The target here is a DUF2513 domain-containing protein from Pseudomonas, and the chain shown may be only one domain of it. Every structure and every binding effect I describe, however plausible, is a computed prediction and not a measurement.

Target sequence: MLREKHVAKKLIELLIANDEFGSGIDKEKIRTLFVKNIEAAGGVVPLFSGNIVDYHIHLLETAGYVRVTINPNNRGFDRICATWSGHDYVGQ

The site combines helix and loop. The helices offer His6, Val7, Lys10, Asn37, Ile38 and Ala41; the loops add Glu4, Val44, Pro46 and Phe48. So we have a greasy surface with charges around it.

The binder is a 66-residue minibinder with two helices, and the first helix makes most of the contacts.

Starting design: HLSEEEKEKIVTASLGIKLTATAILNQLREAQENGEAEDEEEAEEIMEIAEEIIAKSQEIIDIVEA

Co-folded model of the target and the binder:
Amino acid sequence: MLREKHVAKKLIELLIANDEFGSGIDKEKIRTLFVKNIEAAGGVVPLFSGNIVDYHIHLLETAGYVRVTINPNNRGFDRICATWSGHDYVGQ
Amino acid sequence: HLSEEEKEKIVTASLGIKLTATAILNQLREAQENGEAEDEEEAEEIMEIAEEIIAKSQEIIDIVEA
Repeated sequence: MLREKHVAKKLIELLIANDEFGSGIDKEKIRTLFVKNIEAAGGVVPLFSGNIVDYHIHLLETAGYVRVTINPNNRGFDRICATWSGHDYVGQ
Repeated sequence: HLSEEEKEKIVTASLGIKLTATAILNQLREAQENGEAEDEEEAEEIMEIAEEIIAKSQEIIDIVEA
């Protein structure tokens, strides 16, 4: 699976816009937001969108743009929070 | 002139198309590698179309963001 810069940027933008309290949002919510954002634009939702999101969250974490708090009981509830560098990455 | 909202919508829709064509391409490549392709010539033709869709959707993104 290849890195897509527009996916990475969109995920951080969605994360920042939907994290009301700064404590992060869970991974399932980010997956849903990504799909809904594409649908709202009139686009085609890709097959394996969950895998695409998971892969890019991992890349963002290794780059220091998000912090991931693992939920060992259900990885869909891993909590994803943008870091300071993540905000800089999307120009905030 | 396109508004920033219109640009974002076009980029997002084009991204969805690009990712979908990429998924089709990868599935066909995997089927060929596993010896599961029933019609190698047809698969190669579909893969070429998917590659063109990927290139064109990226071209749209590049134009909008230029």

At the start, the binder's Thr12 hydrogen-bonds to the target's Lys10, Leu15 sits against His6 and Val7, Lys18 pairs with Glu4, and Leu19 reaches Val7, Pro46 and Ile52. This is our first running best.

## Round 1: positions 12 and 15

If serine goes in place of Thr12 and arginine in place of Leu15, binding to the target is likely to be much poorer, so the starting design stays the running best. Both residues are on the first helix. Thr12 holds Lys10 and also lies against Asn37, Ile38 and Ala41, while Leu15 covers His6 and Val7. With the changes, the model finds no placement it can trust, so new contacts can't be read. One plausible reason is that charged arginine suits Leu15's greasy spot badly.

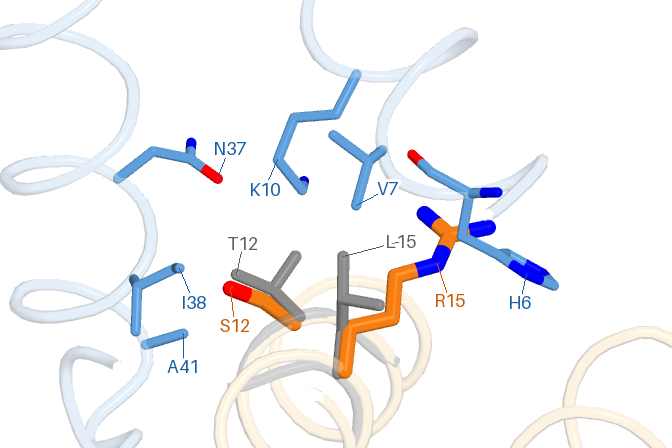
Serine at 12 and arginine at 15 (orange) over the original side chains (gray), laid onto the earlier pose, with the target's His6, Val7, Lys10 and Ile38 in blue. Each close-up shows one of several predicted models, with close polar atoms joined by dashes; the discussion ignores those that don't recur across predictions.

## Round 2: positions 16 and 18

Entry note: the variant with leucine in place of Gly16 and asparagine in place of Lys18 is predicted to bind the target far less tightly than the running best, and it is set aside. Gly16 only grazes the target's Ile38, Val44 and Pro46, and Lys18 forms a salt bridge with Glu4. The variant's pose is too uncertain to interpret. Asparagine carries no charge, so losing the pairing with Glu4 may contribute.

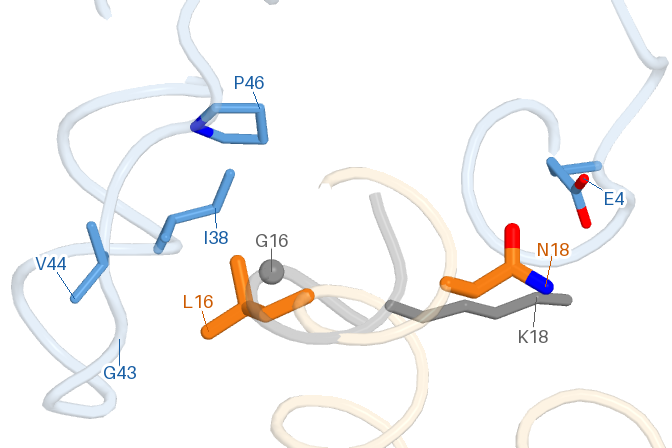
Leucine at 16 and asparagine at 18, near the target's Glu4, Ile38, Val44 and Pro46.

## Round 3: positions 13, 16 and 22

When phenylalanine goes in place of Ala13, alanine in place of Gly16 and arginine in place of Thr22, contact with the target should strengthen greatly; this becomes the running best. Ala13 had rested on the target's Ala41; Phe13 now covers Gly42 and Gly43. Ala16 settles against Ile38, and Arg22 reaches Leu2, where Thr22 had no steady contact. Thr20 does lose Val44. The added side-chain surface probably helps, but the three changes arrive together, so none can claim the credit.

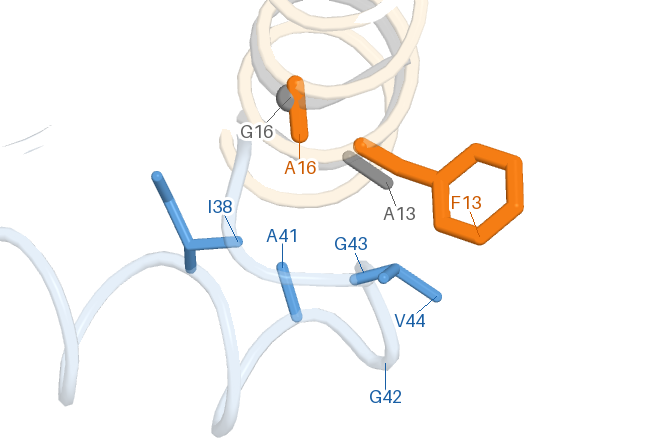
Phenylalanine at 13 and alanine at 16, beside the target's Ile38, Ala41, Gly42 and Gly43.

## Round 4: positions 16, 19 and 22

Scoring arginine in place of Ala16, isoleucine in place of Leu19 and methionine in place of Arg22 suggests much poorer binding to the target, so the running best stands. Before the changes, Ala16 meets Ile38, Leu19 spans Glu4, Val7, Pro46 and Ile52, and Arg22 lies on Leu2. Afterwards there is no dependable pose to compare. A long, charged arginine is probably awkward where small Ala16 sits against greasy Ile38, though the other two changes may matter as well.

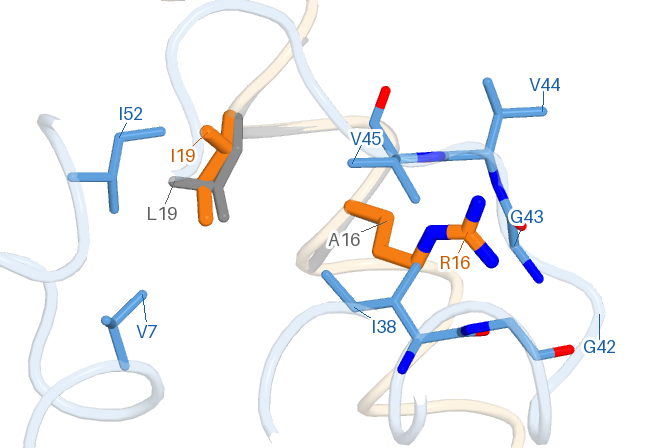
Isoleucine at 19 and arginine at 16, laid onto the earlier pose, with the target's Val7, Ile38, Gly43 and Ile52.

## Round 5: positions 8, 15 and 18

Binding was evaluated computationally for isoleucine in place of Glu8, methionine in place of Leu15 and arginine in place of Lys18, which together hurt predicted binding badly. They are not kept. This is a puzzle. Met15 keeps His6 and Val7 and adds Phe34 and Ile38, and Arg18 keeps the salt bridge with Glu4. Ile8 merely brushes Lys10, though it also removes an acid sitting near the target's acidic Glu13. Thr12 loses its packing against Lys10, but the contacts don't really explain so large a drop.

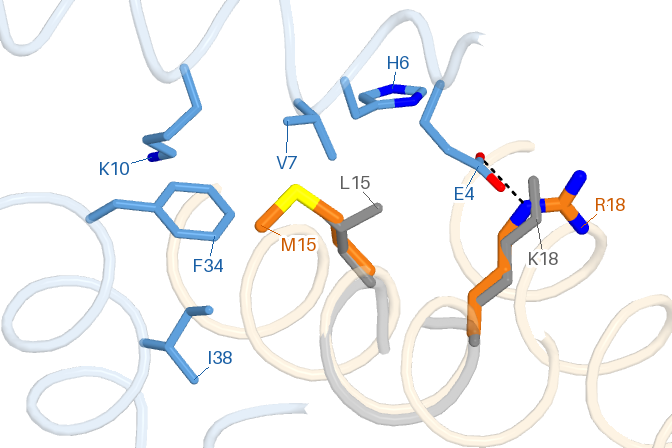
Methionine at 15 and arginine at 18, near the target's Glu4, His6, Val7 and Phe34.

## Round 6: positions 8 and 17

If aspartate goes in place of Glu8 and glutamate in place of Ile17, binding to the target is likely to be better, and the pair is carried forward as the running best. In the previous model, Glu8 has only an unhelpful neighbor, the like-charged Glu13. Asp8 stays near Glu13 but gains a salt bridge with Lys10. Opposite charges attract, so that may be the benefit. Residue 17 has no steady target contact before or after, and its share can't be separated.

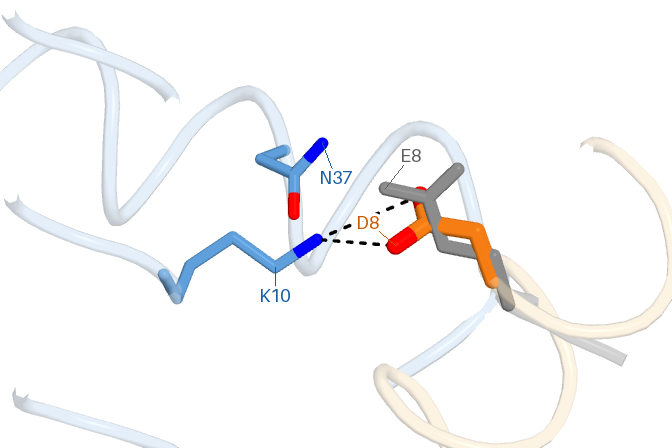
Aspartate at 8, beside the target's Lys10 and Asn37.

## Round 7: positions 12, 20 and 27

Entry note: the variant with alanine in place of Thr12, valine in place of Thr20 and arginine in place of Gln27 is predicted to bind the target far less tightly than the running best, which therefore remains. Thr12's hydrogen bond to Lys10 disappears, and Ala12 only skims Asn37 and Ala41. Asp8 loses its salt bridge with Lys10 too. Val20 keeps Pro46 and gains Val44, while Arg27 gives up Phe48 for a slight touch on Leu47. Alanine is small and has no polar group to replace threonine's, a likely part of the loss.

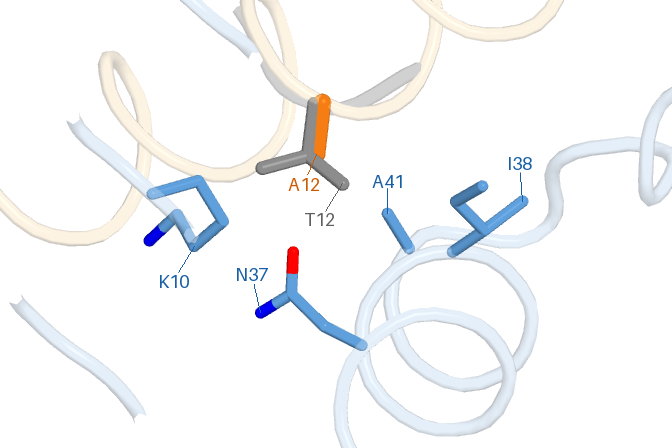
Alanine at 12, with the target's Lys10, Asn37, Ile38 and Ala41.

## Round 8: positions 12, 23 and 55

When phenylalanine goes in place of Thr12, glutamate in place of Ala23 and glutamate in place of Ala55, contact with the target should strengthen, and this variant becomes the running best. Thr12's hydrogen bond goes, but Phe12 spreads over Lys10, Leu14, Phe34, Asn37 and Ile38. Ala23 had hardly met the loop; Glu23 lies against Pro46, Leu47 and Phe48, and its side chain hydrogen-bonds to the backbone of Leu47 and Phe48. Residue 55, on the second helix, has no steady contact either way. Phenylalanine's large greasy surface plausibly helps, but the gain belongs to the set.

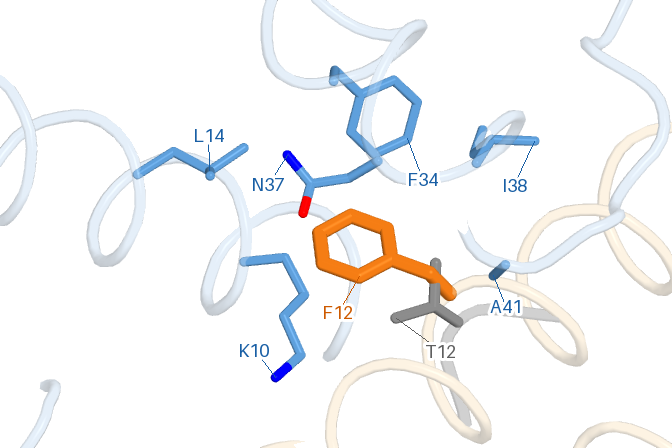
Phenylalanine at 12, among the target's Lys10, Leu14, Phe34, Asn37 and Ile38.

## Round 9: positions 8, 15 and 16

Scoring tyrosine in place of Asp8, alanine in place of Leu15 and valine in place of Ala16 suggests much poorer binding to the target, and the running best doesn't move. Asp8 pairs with Lys10, Leu15 covers His6 and Val7, and Ala16 touches Ile38 and Gly43. The new model gives no reliable view of their replacements. Tyrosine lacks aspartate's negative charge, so the lost pairing with Lys10 is one possible cause among three changes.

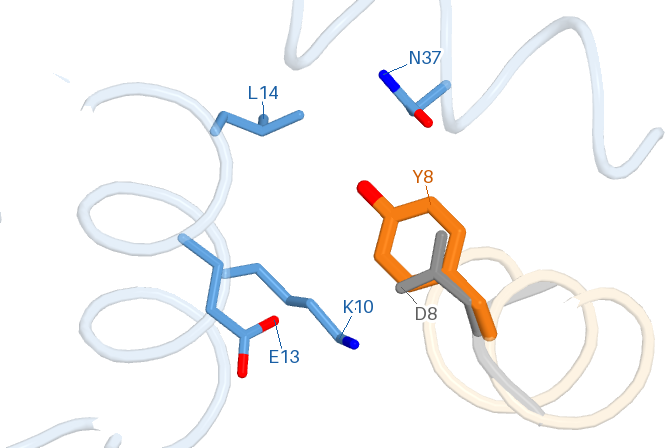
Tyrosine at 8, laid onto the earlier pose, near the target's Lys10, Glu13, Leu14 and Asn37.

## Round 10: positions 18 and 65

Binding was evaluated computationally for arginine in place of Lys18 and phenylalanine in place of Glu65, which hurt predicted binding severely, so neither is kept. Locally, little changes: Arg18 keeps its salt bridge with Glu4, and Phe65, on the second helix, still rests on His6. Elsewhere, Ala16 loses Gly43, and Thr20 loses Val44 and Pro46, while Arg22 gains a salt bridge with Glu4. The loop contacts thin out, but nothing at the two changed positions says why.

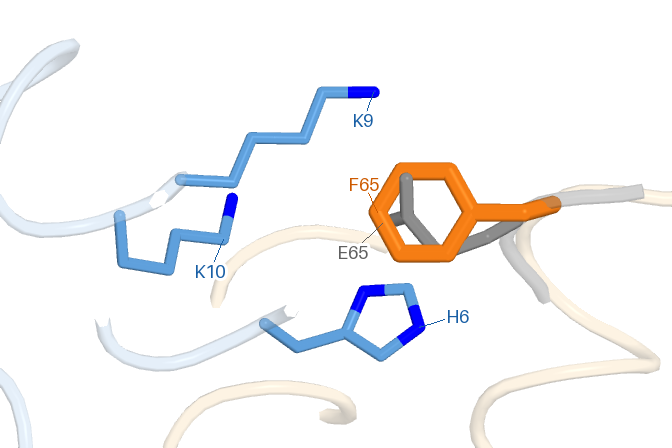
Phenylalanine at 65, near the target's His6, Lys9 and Lys10.

## Round 11: positions 16, 61 and 65

If glycine goes in place of Ala16, leucine in place of Ile61 and arginine in place of Glu65, binding to the target is likely to be poorer, a plain drop rather than a large one. The running best stays. Gly16 has only light contact with Ile38 and Val44. Leu61 and Arg65, both on the second helix, still meet His6, but Arg65 now sits near the target's Lys9. Two positive charges repel, which may add to the cost of the thinner contact at 16.

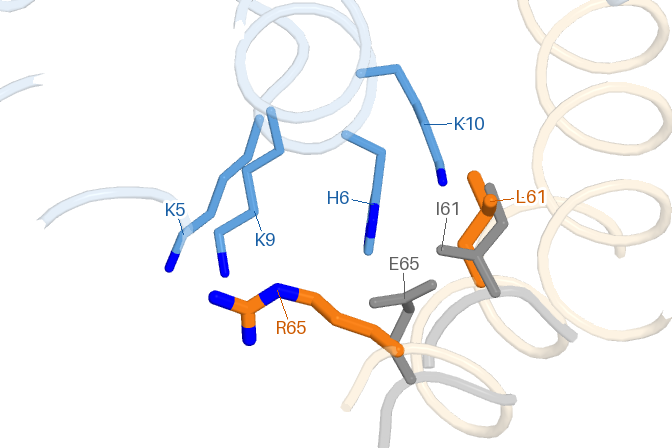
Arginine at 65 and leucine at 61, near the target's Lys5, His6 and Lys9.

## Round 12: positions 9 and 15

Entry note: the variant with threonine in place of Lys9 and glutamine in place of Leu15 is predicted to bind the target far less tightly than the running best, and it goes no further. The binder's Lys9 makes only marginal contact with Ala40 and Ala41, whereas Leu15 is settled on His6 and Val7. The altered pose can't be trusted in detail. Glutamine is polar where leucine is greasy, so position 15 is a reasonable suspect, though not an isolated one.

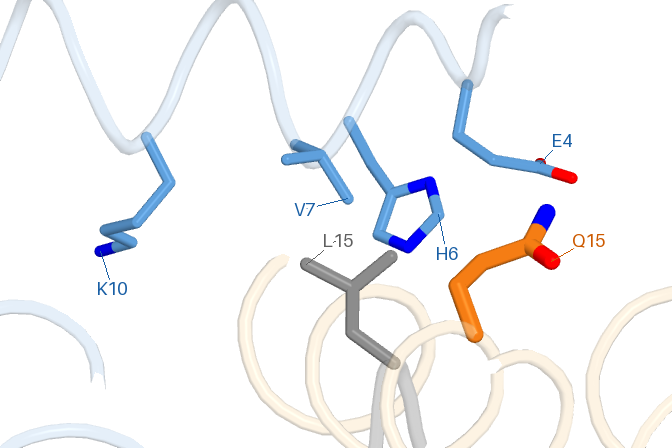
Glutamine at 15, with the target's Glu4, His6, Val7 and Lys10.

## Round 13: positions 9, 15 and 19

When asparagine goes in place of Lys9, isoleucine in place of Leu15 and lysine in place of Leu19, contact with the target should weaken sharply, leaving the running best in place. Leu19 has been sitting against Val7, Pro46 and Ile52, a largely greasy pocket. Once more, no trustworthy pose emerges. Placing lysine's positive charge there is a likely problem, but isoleucine at 15 can't be cleared of blame.

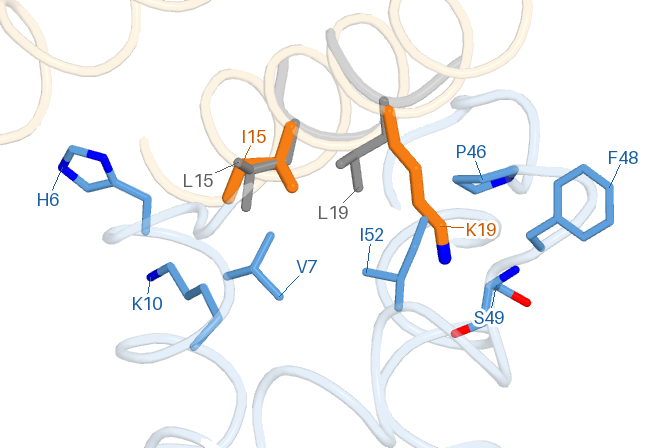
Lysine at 19 and isoleucine at 15, laid onto the earlier pose, near the target's His6, Val7, Pro46 and Ile52.

## Round 14: positions 22 and 23

Scoring threonine in place of Arg22 and alanine in place of Glu23 suggests much poorer binding to the target, so both are dropped. Arg22 had contacted Leu2, and Glu23 had held Pro46, Leu47 and Phe48, with hydrogen bonds to the loop backbone. Neither replacement keeps a steady contact. Thr20 also loses Val44 and Pro46. Both new side chains are smaller, and the loss of reach probably matters.

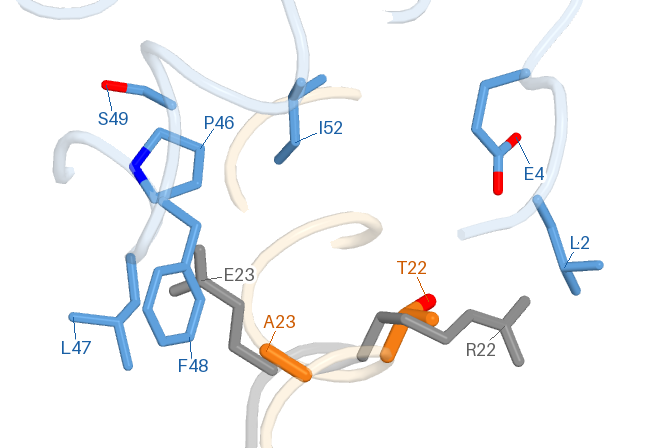
Alanine at 23 and threonine at 22, facing the target's Leu2, Pro46, Leu47 and Phe48.

## Round 15: positions 16, 22 and 23

Binding was evaluated computationally for glycine in place of Ala16, glutamine in place of Arg22 and glutamine in place of Glu23, which hurt predicted binding badly; the running best holds. Gln23 keeps Pro46 and Leu47, and a hydrogen bond to Leu47's backbone, but loses Phe48 and the bond there. Gln22 just reaches Leu2, and Gly16 retreats to faint contact with Ile38 and Val44. Glutamine resembles glutamate in size but has no charge, which may weaken its grip on the loop.

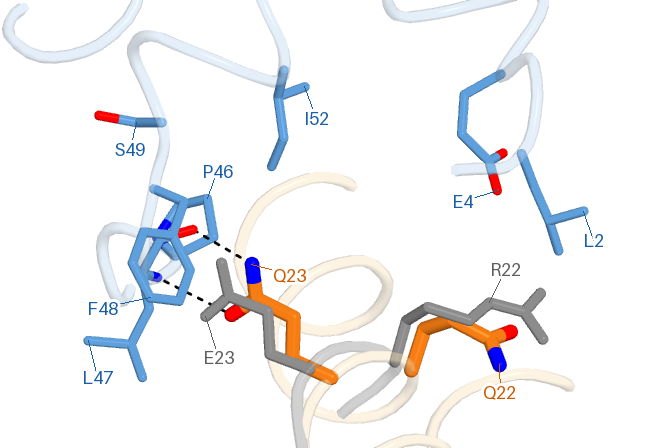
Glutamine at 23 and at 22, near the target's Leu2, Pro46, Leu47 and Phe48.

## Round 16: positions 13, 15 and 19

If leucine goes in place of Phe13, alanine in place of Leu15 and glutamine in place of Leu19, binding to the target is likely to be much poorer, and the changes are discarded. Phe13 covers Ala41, Gly42 and Gly43; Leu15 and Leu19 share Val7, with His6 on one side and Pro46 and Ile52 on the other. The variant's position is left unresolved. All three changes cut greasy surface or add polarity, a plausible reason for the loss.

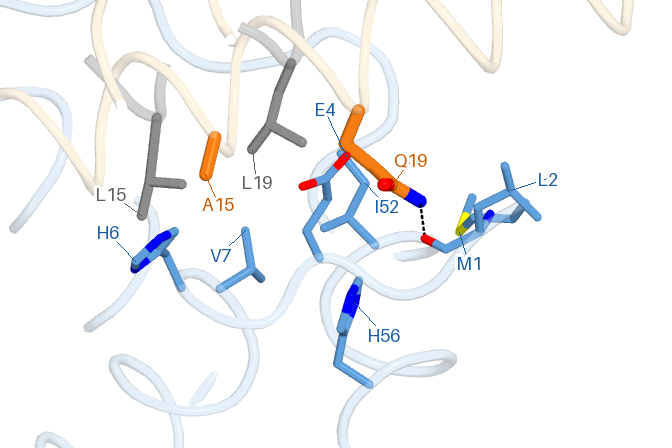
Glutamine at 19 and alanine at 15, around the target's Glu4, His6, Val7 and Ile52.

## Round 17: positions 11, 23 and 27

Entry note: the variant with isoleucine in place of Val11, lysine in place of Glu23 and tyrosine in place of Gln27 is predicted to bind the target far less tightly than the running best, so it is not adopted. Ile11 still lies against Lys10. Lys23 reaches Phe48 and Ile52 but gives up Pro46, Leu47 and both backbone hydrogen bonds. Tyr27 has no steady contact. Reversing the charge at 23 is the likeliest trouble, since the loop contacts made by glutamate are the clearest loss.

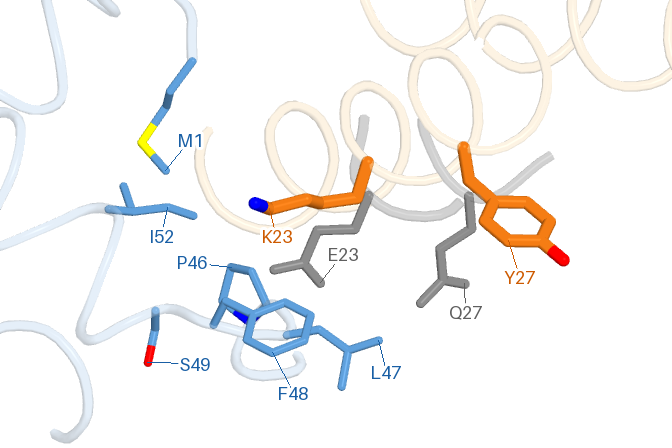
Lysine at 23 and tyrosine at 27, near the target's Pro46, Leu47, Phe48 and Ile52.

## Round 18: positions 11, 19 and 62

When leucine goes in place of Val11, proline in place of Leu19 and glutamine in place of Asp62, contact with the target should weaken greatly, and the running best is unchanged. Val11 touches Lys10, Leu19 sits on Val7, Pro46 and Ile52, and Asp62 on the second helix has just a passing contact with His6. The model offers no firm pose. Proline tends to disrupt helices, and position 19 is within one, so that is a sensible suspicion.

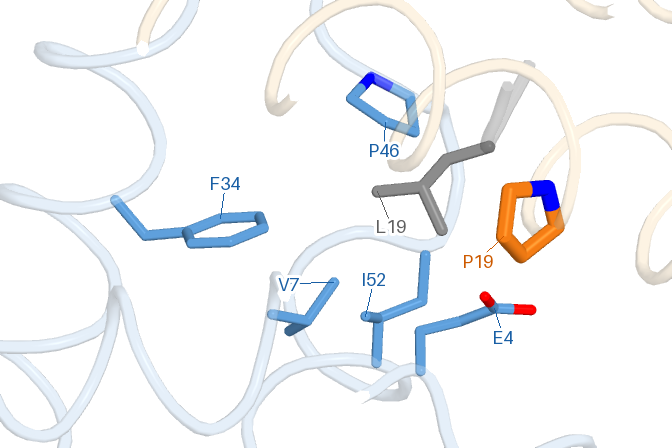
Proline at 19, near the target's Val7, Phe34, Pro46 and Ile52.

## Round 19: positions 12 and 23

Scoring isoleucine in place of Phe12 and alanine in place of Glu23 suggests much poorer binding to the target, so the running best survives. Ile12 keeps Lys10 and Ile38 but loses Leu14, Phe34 and Asn37. Ala23 only glances off Leu47 and Phe48, without the hydrogen bonds. Isoleucine is greasy but smaller than phenylalanine, and has no aromatic ring, so the lost coverage probably matters, alongside the loss at 23.

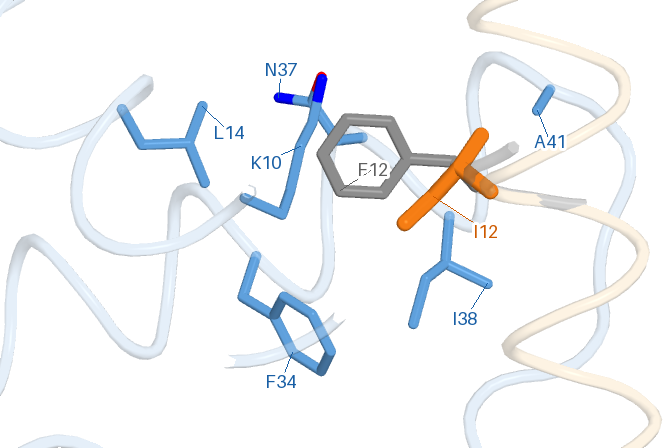
Isoleucine at 12, with the target's Lys10, Leu14, Phe34, Asn37 and Ile38.

## The final design

The overall best is the variant from round 8, predicted to bind far better than the start. It carries Asp8, Phe12, Phe13, Ala16, Glu17, Arg22, Glu23 and Glu55.

Final design: HLSEEEKDKIVFFSLAEKLTAREILNQLREAQENGEAEDEEEAEEIMEIAEEIIEKSQEIIDIVEA

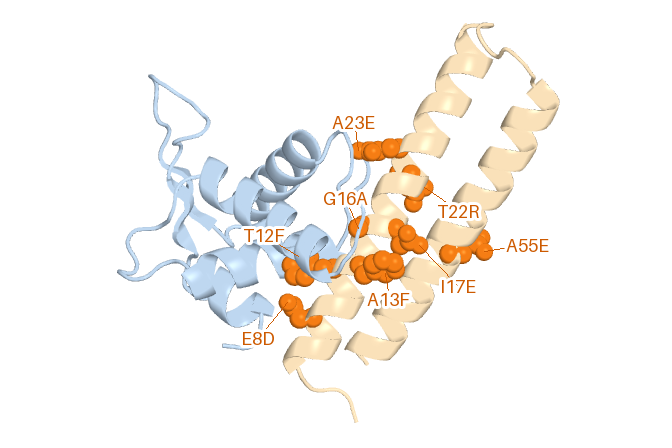
The whole final complex, target pale blue and binder pale orange, with the side chains that differ from the start as orange spheres.

## What this target wants from a binder

The predictions favor a first helix that does most of the work. Positions 15 and 19 want leucine, facing His6 and Val7 at one and Val7, Pro46 and Ile52 at the other. Every replacement tried there does much worse in the models, though always in company with other changes.

Position 12 favors phenylalanine over Lys10, Leu14, Phe34, Asn37 and Ile38. Phenylalanine also serves at 13, over Ala41 and the glycines. Between them and the loop, position 16 favors alanine: the glycine, valine, leucine and arginine variants all fare worse, again never alone.

Charge matters at the edges. The models favor aspartate at 8 for Lys10, despite nearby Glu13, and lysine at 18 for Glu4. Arginine at 18 keeps that salt bridge, yet both sets containing it do badly, for reasons the contacts leave open. At 23, glutamate grips the loop at Pro46, Leu47 and Phe48; alanine, glutamine and lysine all lose part of that. Arginine at 22 adds contact with Leu2.

What to avoid, then, is polar or charged side chains at 15 and 19, bulk at 16, and an uncharged or positive residue at 23. The second helix touches mainly His6, and its best side chains remain less certain. Since no losing change was tried alone, treat each of these as a predicted preference, not a rule.